Q: What chemical problem does this site on UPF0235 protein A3H29_11520, from an unclassified Acidobacteriota bacterium, pose for a nanobody?

A: It mixes charged and greasy surface: arginines and aspartates lie among leucines and alanines across strands, loops and a short helix. A binder must cover the nonpolar parts without stranding the charges. All structures and binding effects here come from computation, not measurement.

Q: Here is the target: MLADPAAEMIAPAPGGVLLAVRIVPRAGRSGVAGIRDGALLVRVNAPPVEGAANAELIEVLARLLDVPKRAVTIVAGERSRLKRVRVEGMTVEDVNAKCRMPNAQ

And the starting nanobody: QVQLVESGGGVVQPGRSLRLSCAASGSTDSIVLMGWYRQAPGKQRELVASINSILLTTNYADSVKGRFTISRDNSKNTMYLQMNSLKPEDTAVYYCYARAFGGGGGSGLEPYDYWGQGTQVTVSS

Predicted structure:
């Protein structure tokens, strides 16, 4: 039996947090799909590498986290399904509360 | 699909250093975690160190903290394990490991685990 590697989707950063985000494109409905293996899964309607998908991701995350859109920045992976996202003004505990409460983990 | 190839193992005396390398190829942009596991004879395979490919945060087993460092070079396709102050209890086969989404041909939502072939590290006087 192998120990599972530590799969953290959130890291602290100056002034906020960094999130590991995996987009699920063309999902028919936008929103958070869950947490899997070190990434927050977010459904978007737009194609995965266009500016529209990134704008939609920012809107979804800002709504989930109850922060202004200006607080949410994609800092890496603009053209990738796997993105590093900075969220200003939140702690790791704040994000965990918003992302994990329904799933008790 | 992701392929992993380790190198850098060998036989060294206690207190010396080795650097392991893991070259990743294939669908490497889907990798979310990479790491090193080791297995000593008669023991279960254990996690040694991991690195989040997105956040770049690292994690280490208590037995190697302060002695081992996991890192990536400027190329995102190669990972290293610098092993300093080696002890006989570090003797094991070391395996490169990666977790990636979409590498196995599913819907792109399922993670898959990938393993290298292993490289032997022997620390003896």
């Amino acid at each position: 039996m192998l120990a599972d590697p530590a799969a953290e989707m959130i890291a602290p950063a100056p002034g906020g947090v960094l999130l590991a985000v995996r987009i699920v494109p063309r999902a028919g409905r936008s929103g958070v799909a869950g947490i899997r293996d070190g990434a927050l899964l977010v459904r978007v309607n737009a194609p995965p590498v266009e500016g529209a998908a990134n704008a939609e991701l920012i809107e979804v995350l800002a709504r989930l986290l109850d922060v202004p859109k200006r607080a949410v920045t994609i800092v890496a992976g603009e053209r990738s399904r796997l993105k590093r996202v900075r969220v200003e003004g939140m702690t790791v505990e704040d994000v965990n509360a918003k992302c994990r409460m329904p799933n008790a983990q | 699909q992701v392929q992993l190839v380790e190198s850098g193992g060998g036989v060294v005396q206690p207190g010396r250093s080795l650097r392991l390398s893991c070259a990743a190829s294939g669908s490497t942009d889907s990798i979310v975690l990479m790491g090193w596991y080791r297995q000593a004879p008669g023991k279960q395979r254990e996690l040694v160190a991991s690195i989040n490919s997105i956040l770049l945060t690292t994690n280490y087993a208590d037995s190697v903290k302060g002695r081992f460092t996991i890192s990536r070079d400027n190329s995102k396709n190669t990972m290293y394990l610098q092993m300093n102050s080696l002890k006989p209890e570090d003797t094991a086969v070391y395996y490169c490991y990666a977790r990636a989404f979409g590498g196995g041909g599913g819907s792109g939502l399922e993670p898959y685990d990938y393993w290298g072939q292993g490289t032997q590290v022997t620390v003896s006087s």

How are they numbered?

A: Sequentially along each chain, without an antibody numbering scheme. Every edit is to the binder, and each variant is built on and compared with the incumbent, the best design so far.

Q: In CDR3, Arg99 forms salt bridges with the target's Asp4 and Asp37, and Gly108's backbone hydrogen-bonds to its Arg22. How do R99Y and G108E affect recognition?

A: Predicted recognition improves, and both edits are kept. Tyr99 rests on Asp37, while Glu108 pairs with the target's Arg22 and Arg81 and touches its Val24. An acid plausibly suits that basic patch, though either edit could be responsible.

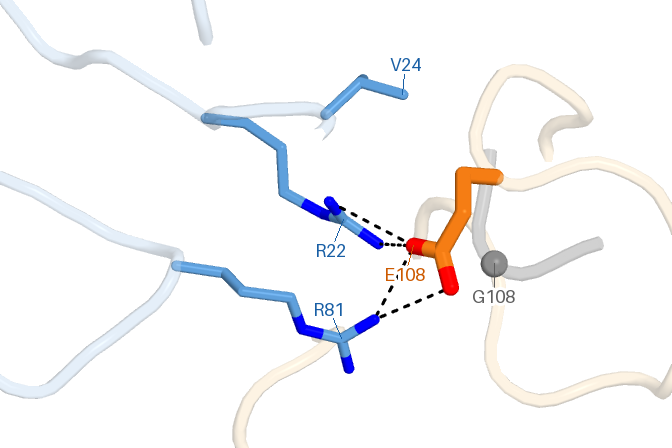
G108E beside the target's Arg22, Val24 and Arg81, with the old side chain gray, the new one orange and target residues blue. Here and below, any dashes link polar atoms that lie close in one sampled model; the text counts only contacts that most of the models share.

Q: Ser50 in CDR2 hydrogen-bonds to the target's Asp4, and Leu109 in CDR3 lies against its Ala33 and Leu41. Would S50N with L109R bind more weakly or more strongly?

A: Far more weakly, the prediction suggests, with no reliable bound arrangement. Arginine may resent a nonpolar patch bordered by target arginines, or asparagine may crowd Asp4.

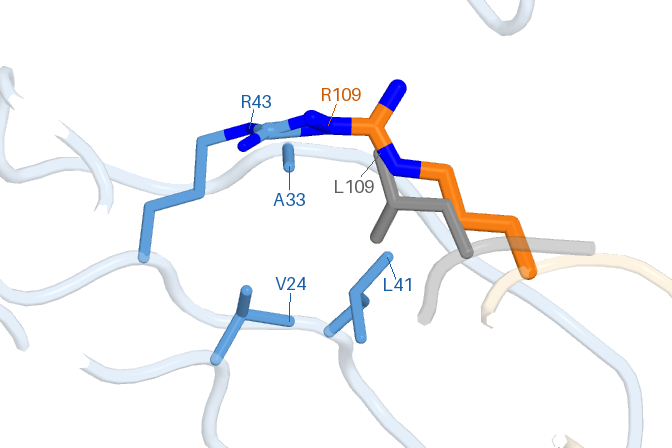
L109R with the target's Val24, Ala33, Leu41 and Arg43.

Q: Asn52 in CDR2 hydrogen-bonds to the target's backbone at Ala6 and Gly38, and Glu108 pairs with its Arg22 and Arg81. Does the N52D, E108D variant hold on more tightly?

A: Seemingly not; its predicted grip loosens drastically, and its placement is uncertain. Aspartate lacks asparagine's hydrogen-bond donor and glutamate's reach, so either edit could hurt.

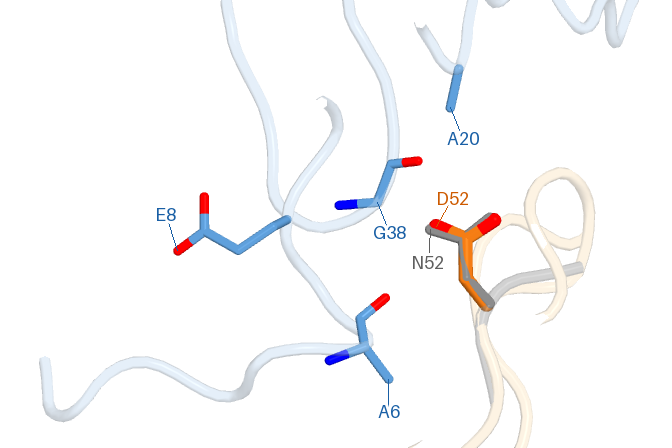
N52D, overlaid on the earlier design's pose, near the target's Ala6, Glu8 and Gly38.

Q: Pro111 in CDR3 has no lasting contact with the target. Is P111A predicted to bind more strongly?

A: Yes, and it becomes the incumbent. Ala111 makes no steady contact either, but the binder's Val32 and Phe101 now reach the target's Leu82, while Glu108 loses its salt bridge to Arg22. Removing proline may let the loop settle differently.

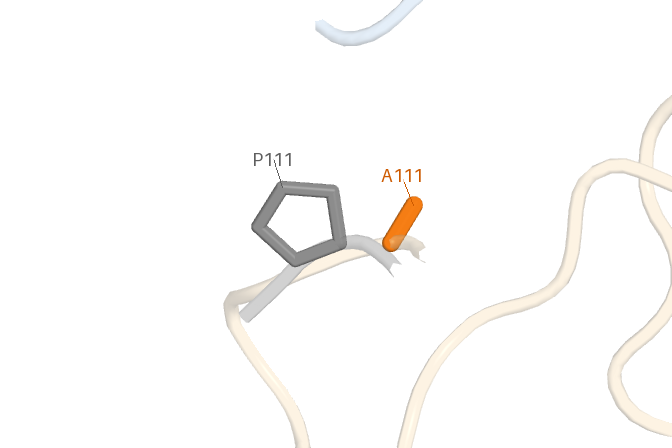
P111A, with no target residue close enough to be drawn.

Q: Val32 in CDR1 touches the target's Gly38 and Leu82, Ile54 in CDR2 its Ala20, Leu82 and Arg84, and Gly102 in CDR3 grazes its Arg22. With V32M, I54M and G102E, would binding suffer?

A: Yes, severely in the prediction, which finds no convincing complex. The longer methionines may overfill the space around Leu82, or the loop may need its glycine.

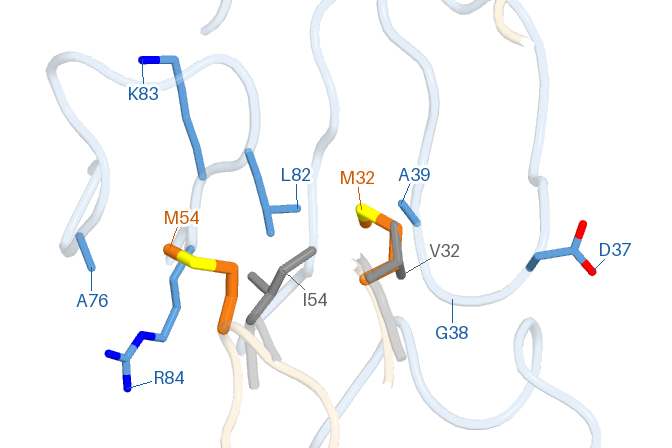
I54M and V32M near the target's Gly38, Leu82 and Arg84.

Q: Leu109 now touches the target's Val24 and Leu41, and its backbone hydrogen-bonds to Arg36 there. What does L109Y do to recognition?

A: Predicted recognition looks essentially the same, so the incumbent stays. Tyrosine keeps those contacts and adds the target's Ala33 and Arg43. There seems to be room for a ring, without a clear reward.

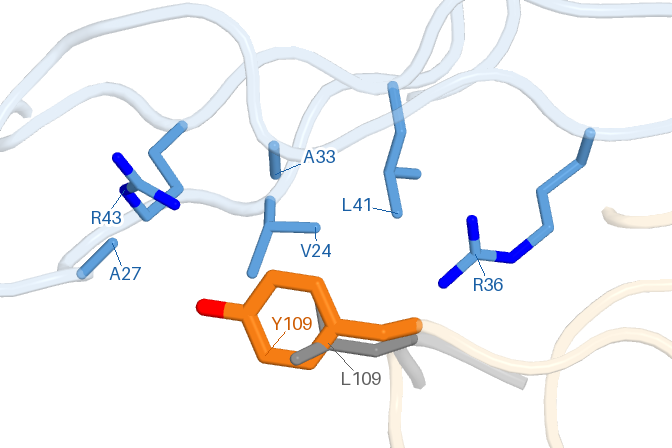
L109Y among the target's Val24, Ala33, Arg36, Leu41 and Arg43.

Q: Ile54 sits on the target's Ala20, Leu82 and Arg84, Tyr97 in CDR3 has no steady partner, and Leu109 is as before. Would I54V, Y97K and L109Y together bind more weakly or more strongly?

A: More strongly, by prediction, and all are carried forward. Val54 retains isoleucine's contacts, Lys97 finds no steady partner, and Tyr109 spreads as before; Glu108 loses its bridge to the target's Arg81. Since L109Y alone is neutral, the other edits probably matter, but the contacts don't explain how.

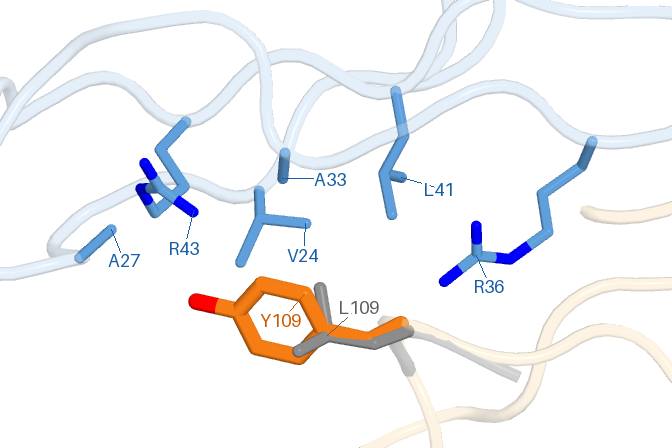
L109Y in this variant, with the target's Val24, Ala33, Leu41 and Arg43.

Q: Leu33 in CDR1 nestles against the target's Ala7, Asp37 and Gly38, and Glu110 in CDR3 pairs with its Arg36. Does the L33E, E110F variant hold on more tightly?

A: Seemingly not; the modelled grip is far looser, with no trustworthy pose. Glu33 would put like charge beside Asp37, and Phe110 cannot form a salt bridge. Both could contribute.

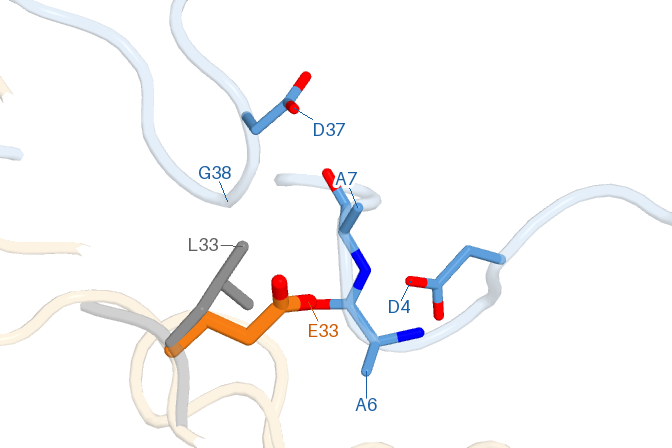
L33E, overlaid on the earlier design's pose, near the target's Asp4, Ala7, Asp37 and Gly38.

Q: Is L33F, at that same leucine, predicted to bind more strongly?

A: No, it appears to bind far more weakly. The ring touches the target's Ala6, Ala7 and Asp37 but loses Gly38, as does the binder's Asn52, and Phe101 leaves the target's Leu82. Phenylalanine is probably too bulky, displacing its neighbours.

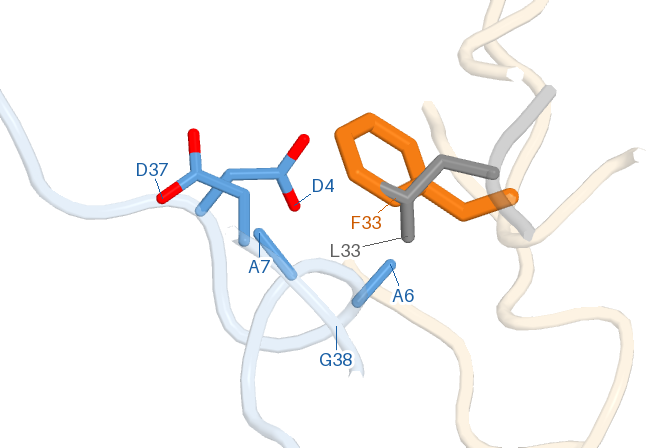
L33F with the target's Ala6, Ala7, Asp37 and Gly38.

Q: Ser30 in CDR1 just brushes the target's Arg22 and Leu82, and Glu110 bridges to its Arg36. With S30Y and E110S, would binding suffer?

A: Yes, predicted binding suffers. Tyr30 lies against the target's Arg22 and Arg81 and hydrogen-bonds to the latter, but Ser110 has no steady contact. The lost salt bridge may outweigh the new packing.

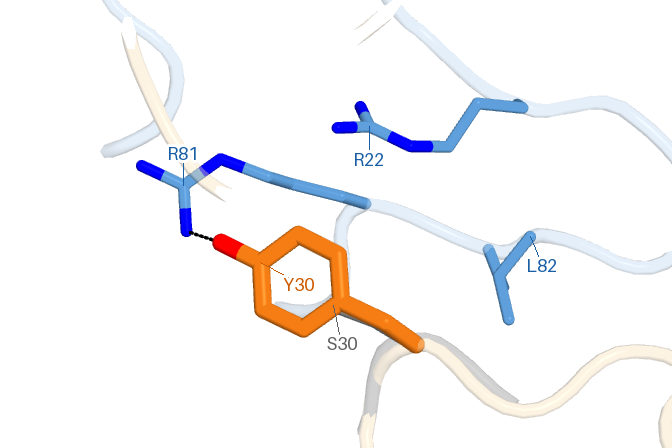
S30Y beside the target's Arg22, Arg81 and Leu82.

Q: How does S50T, at the serine bonded to the target's Asp4, affect recognition?

A: Computed recognition is about the same, and serine stays. Threonine preserves the hydrogen bond, and its extra methyl apparently fits.

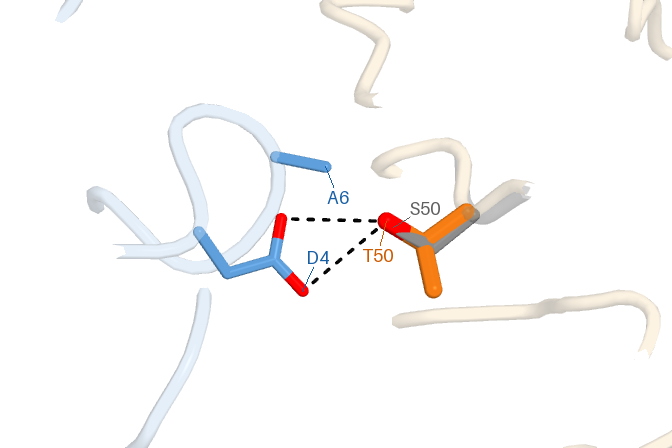
S50T near the target's Asp4 and Ala6.

Q: Leu33 meets the target's Ala7, Asp37 and Gly38, Leu56 in CDR2 skims its Arg84, and Tyr109 covers its Val24 and Leu41 patch. Would L33A, L56G and Y109L bind more weakly or more strongly?

A: Much more weakly, according to the model, and the binder shifts. Ala33 only grazes the target's Ala6, Gly56 has no steady contact, and Leu109 keeps just the backbone bond to Arg36. Leucine serves at 109 in earlier incumbents, so I suspect a gap at 33 or a looser CDR2.

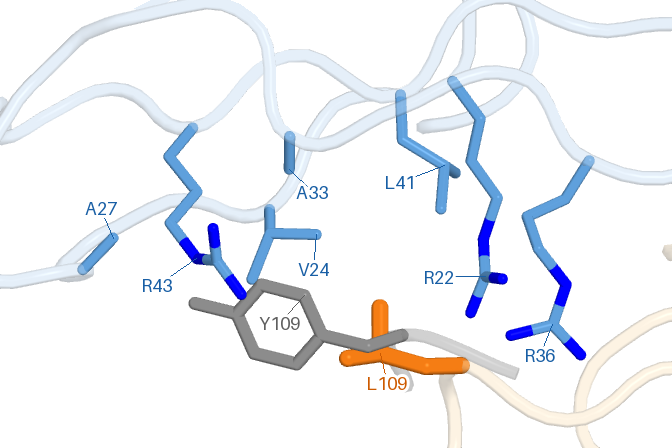
Y109L with the target's Val24, Ala33, Arg36 and Leu41.

Q: Phe101 in CDR3 lies among the target's Arg22, Arg36, Ala39, Leu41 and Leu82, sharing Leu41 with Tyr109. Does the F101N, Y109N variant hold on more tightly?

A: Seemingly not; its computed grip loosens greatly. Asn101 retains only Arg22, Asn109 hardly reaches Arg36, and the binder's Glu110 loses its salt bridge. Small amides probably leave this greasy surface uncovered.

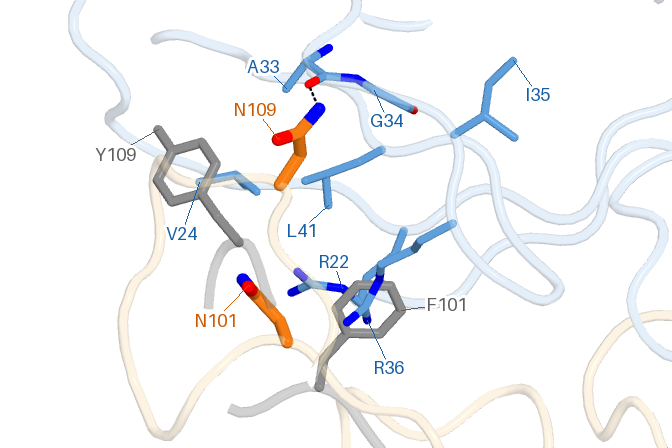
Y109N and F101N near the target's Arg22, Val24, Arg36 and Leu41.

Q: Back to Ser50 and its bond to the target's Asp4: is S50A predicted to bind more strongly?

A: No, it appears comparable, and the incumbent stands. Alanine only brushes the target's Asp4 and Ala6, so that hydrogen bond seems dispensable.

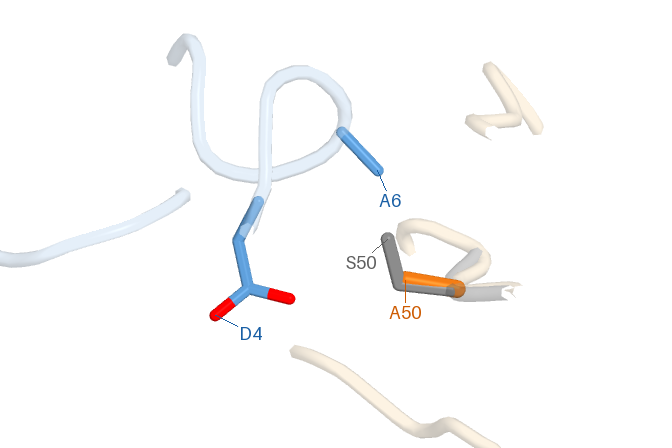
S50A near the target's Asp4 and Ala6.

Q: Tyr99 rests on the target's Asp37 and Glu108 on its Val24. If Y99R and E108G restored the starting residues, would binding suffer?

A: Yes, predicted binding falls. Arg99 bridges to Asp37 and Gly108's backbone bonds to the target's Arg22, but Phe101 loses the target's Ala39 and Leu41. The tyrosine and glutamate may help by positioning the loop.

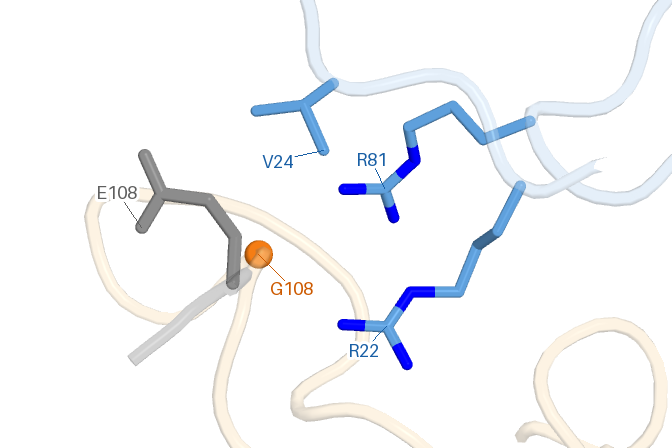
E108G with the target's Arg22, Val24 and Arg81.

Q: Leu55 in CDR2 lies against the target's Met9, Ile10, Leu18, Leu19 and Ala20, and Phe101 sits between its Arg22 and Arg36. What do L55V and F101D do to recognition?

A: Predicted recognition suffers badly, and the pose moves. Val55 keeps most of its partners, trading Ile10 for Ala11, whereas Asp101 scarcely reaches Arg22. The lost ring is the likelier cause: nearby arginines do not guarantee that an acid fits.

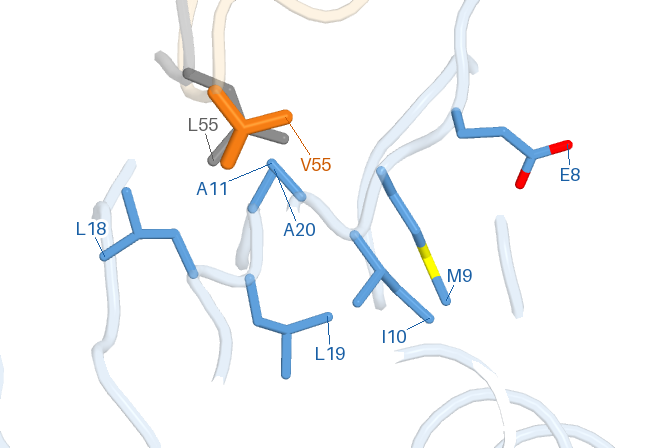
L55V with the target's Met9, Ile10, Ala11, Leu18, Leu19 and Ala20.

Q: Thr58 in CDR2 lightly touches the target's Pro5 and Ala6, and Phe101 sits as before. Would T58V with F101Q bind more weakly or more strongly?

A: Far more weakly, in the prediction. Val58 stays peripheral. Gln101 touches the target's Arg36 and makes hydrogen bonds with its Arg22 and Asp37, but abandons its Ala39, Leu41 and Leu82. Polar bonds seem a poor substitute for that packing, though T58V may contribute.

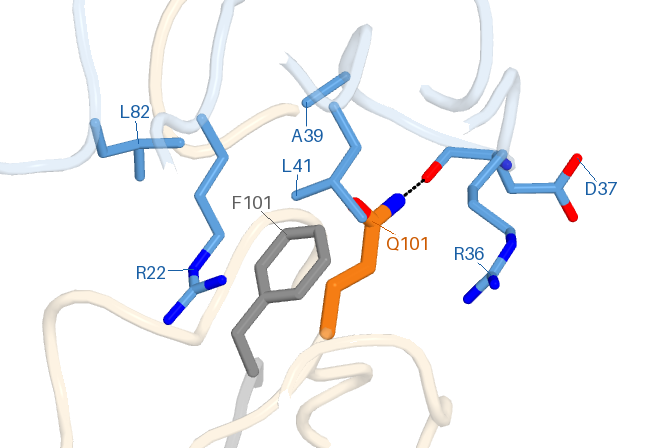
F101Q among the target's Arg22, Arg36, Asp37, Leu41 and Leu82.

Q: Ile31 in CDR1 only grazes the target's Leu82. Does I31L hold on more tightly?

A: Seemingly not; the predicted grip loosens. Leucine grazes the same residue. The binder's Gly102 loses its backbone bond to the target's Arg22, while Glu108 regains bridges to Arg22 and Arg81. These contacts offer no clear explanation.

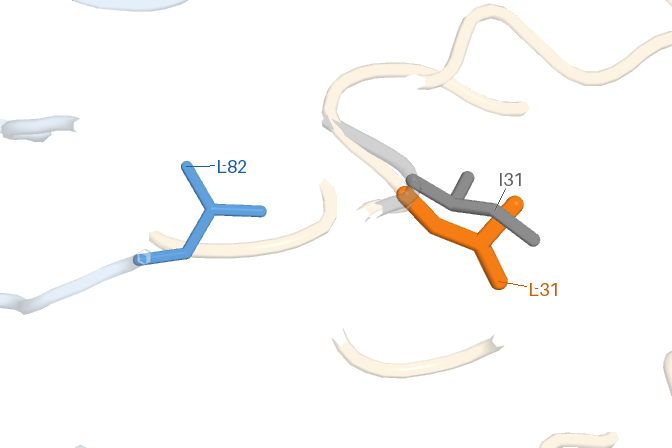
I31L beside the target's Leu82.

Q: Val54 touches the target's Ala20, Leu82 and Arg84, Tyr99 its Asp37, and Phe101 the surface between its Arg22 and Arg36. Is the V54L, Y99R, F101L variant predicted to bind more strongly?

A: No, it appears to bind more weakly. Leu54 packs against the target's Lys83 instead of Arg84, Arg99 bridges to Asp37, and Leu101 keeps both arginines but misses Ala39, Leu41 and Leu82. The binder's Glu110 also loses its bridge. Reduced coverage at 101 is a plausible cause, though not isolated.

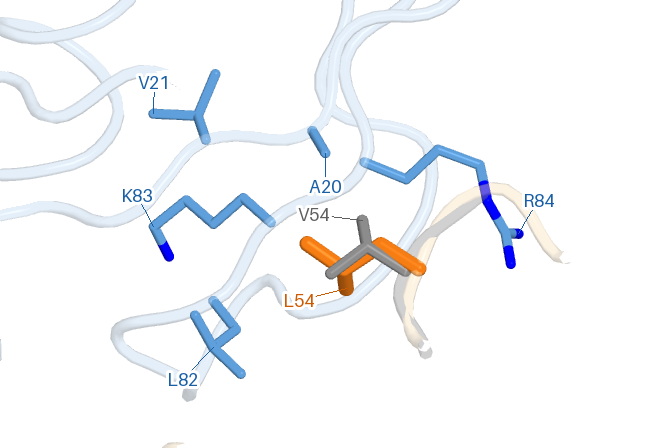
V54L with the target's Ala20, Leu82, Lys83 and Arg84.

Q: Which design is best overall?

A: The one carrying I54V, Y97K, R99Y, G108E, L109Y and P111A, predicted to bind far better than the start, with a confidently modelled interface: QVQLVESGGGVVQPGRSLRLSCAASGSTDSIVLMGWYRQAPGKQRELVASINSVLLTTNYADSVKGRFTISRDNSKNTMYLQMNSLKPEDTAVYYCKAYAFGGGGGSEYEAYDYWGQGTQVTVSS

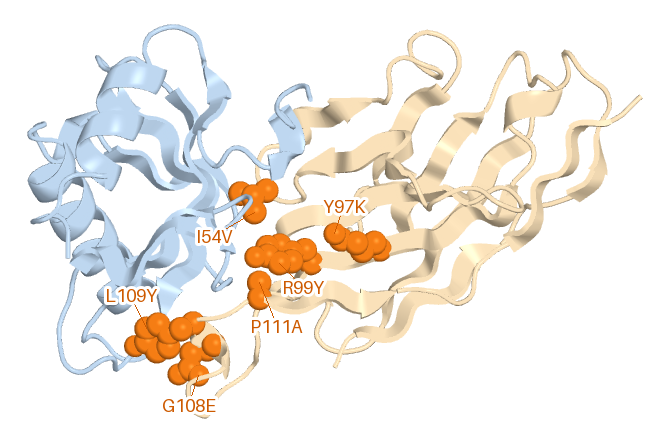
The final complex, with the target pale blue, the binder pale orange and side chains that differ from the start as orange spheres.

Q: So what does this target want from a binder?

A: The predictions favor well-fitted nonpolar side chains. In the binder, that means Phe101 between the target's Arg22 and Arg36, Leu33 against its Ala7 and Gly38, Val32 and Val54 around its Leu82, Leu55 along its Leu18 to Ala20 strand, and tyrosine or leucine at 109 over its Val24 and Leu41.

Around these, they favor keeping the binder's Asn52 for backbone hydrogen bonds, Glu110 opposite the target's Arg36, and Tyr99 together with Glu108. Alanine beats proline at 111, isoleucine beats leucine at 31, and position 50 accepts serine, threonine or alanine.

They argue against a ring at 33 and, from combined edits only, against shrinking or charging that position, placing polar residues at 101, or putting arginine or asparagine at 109. Extra salt bridges appear in several variants predicted to bind more weakly, so avoid trading packing for them.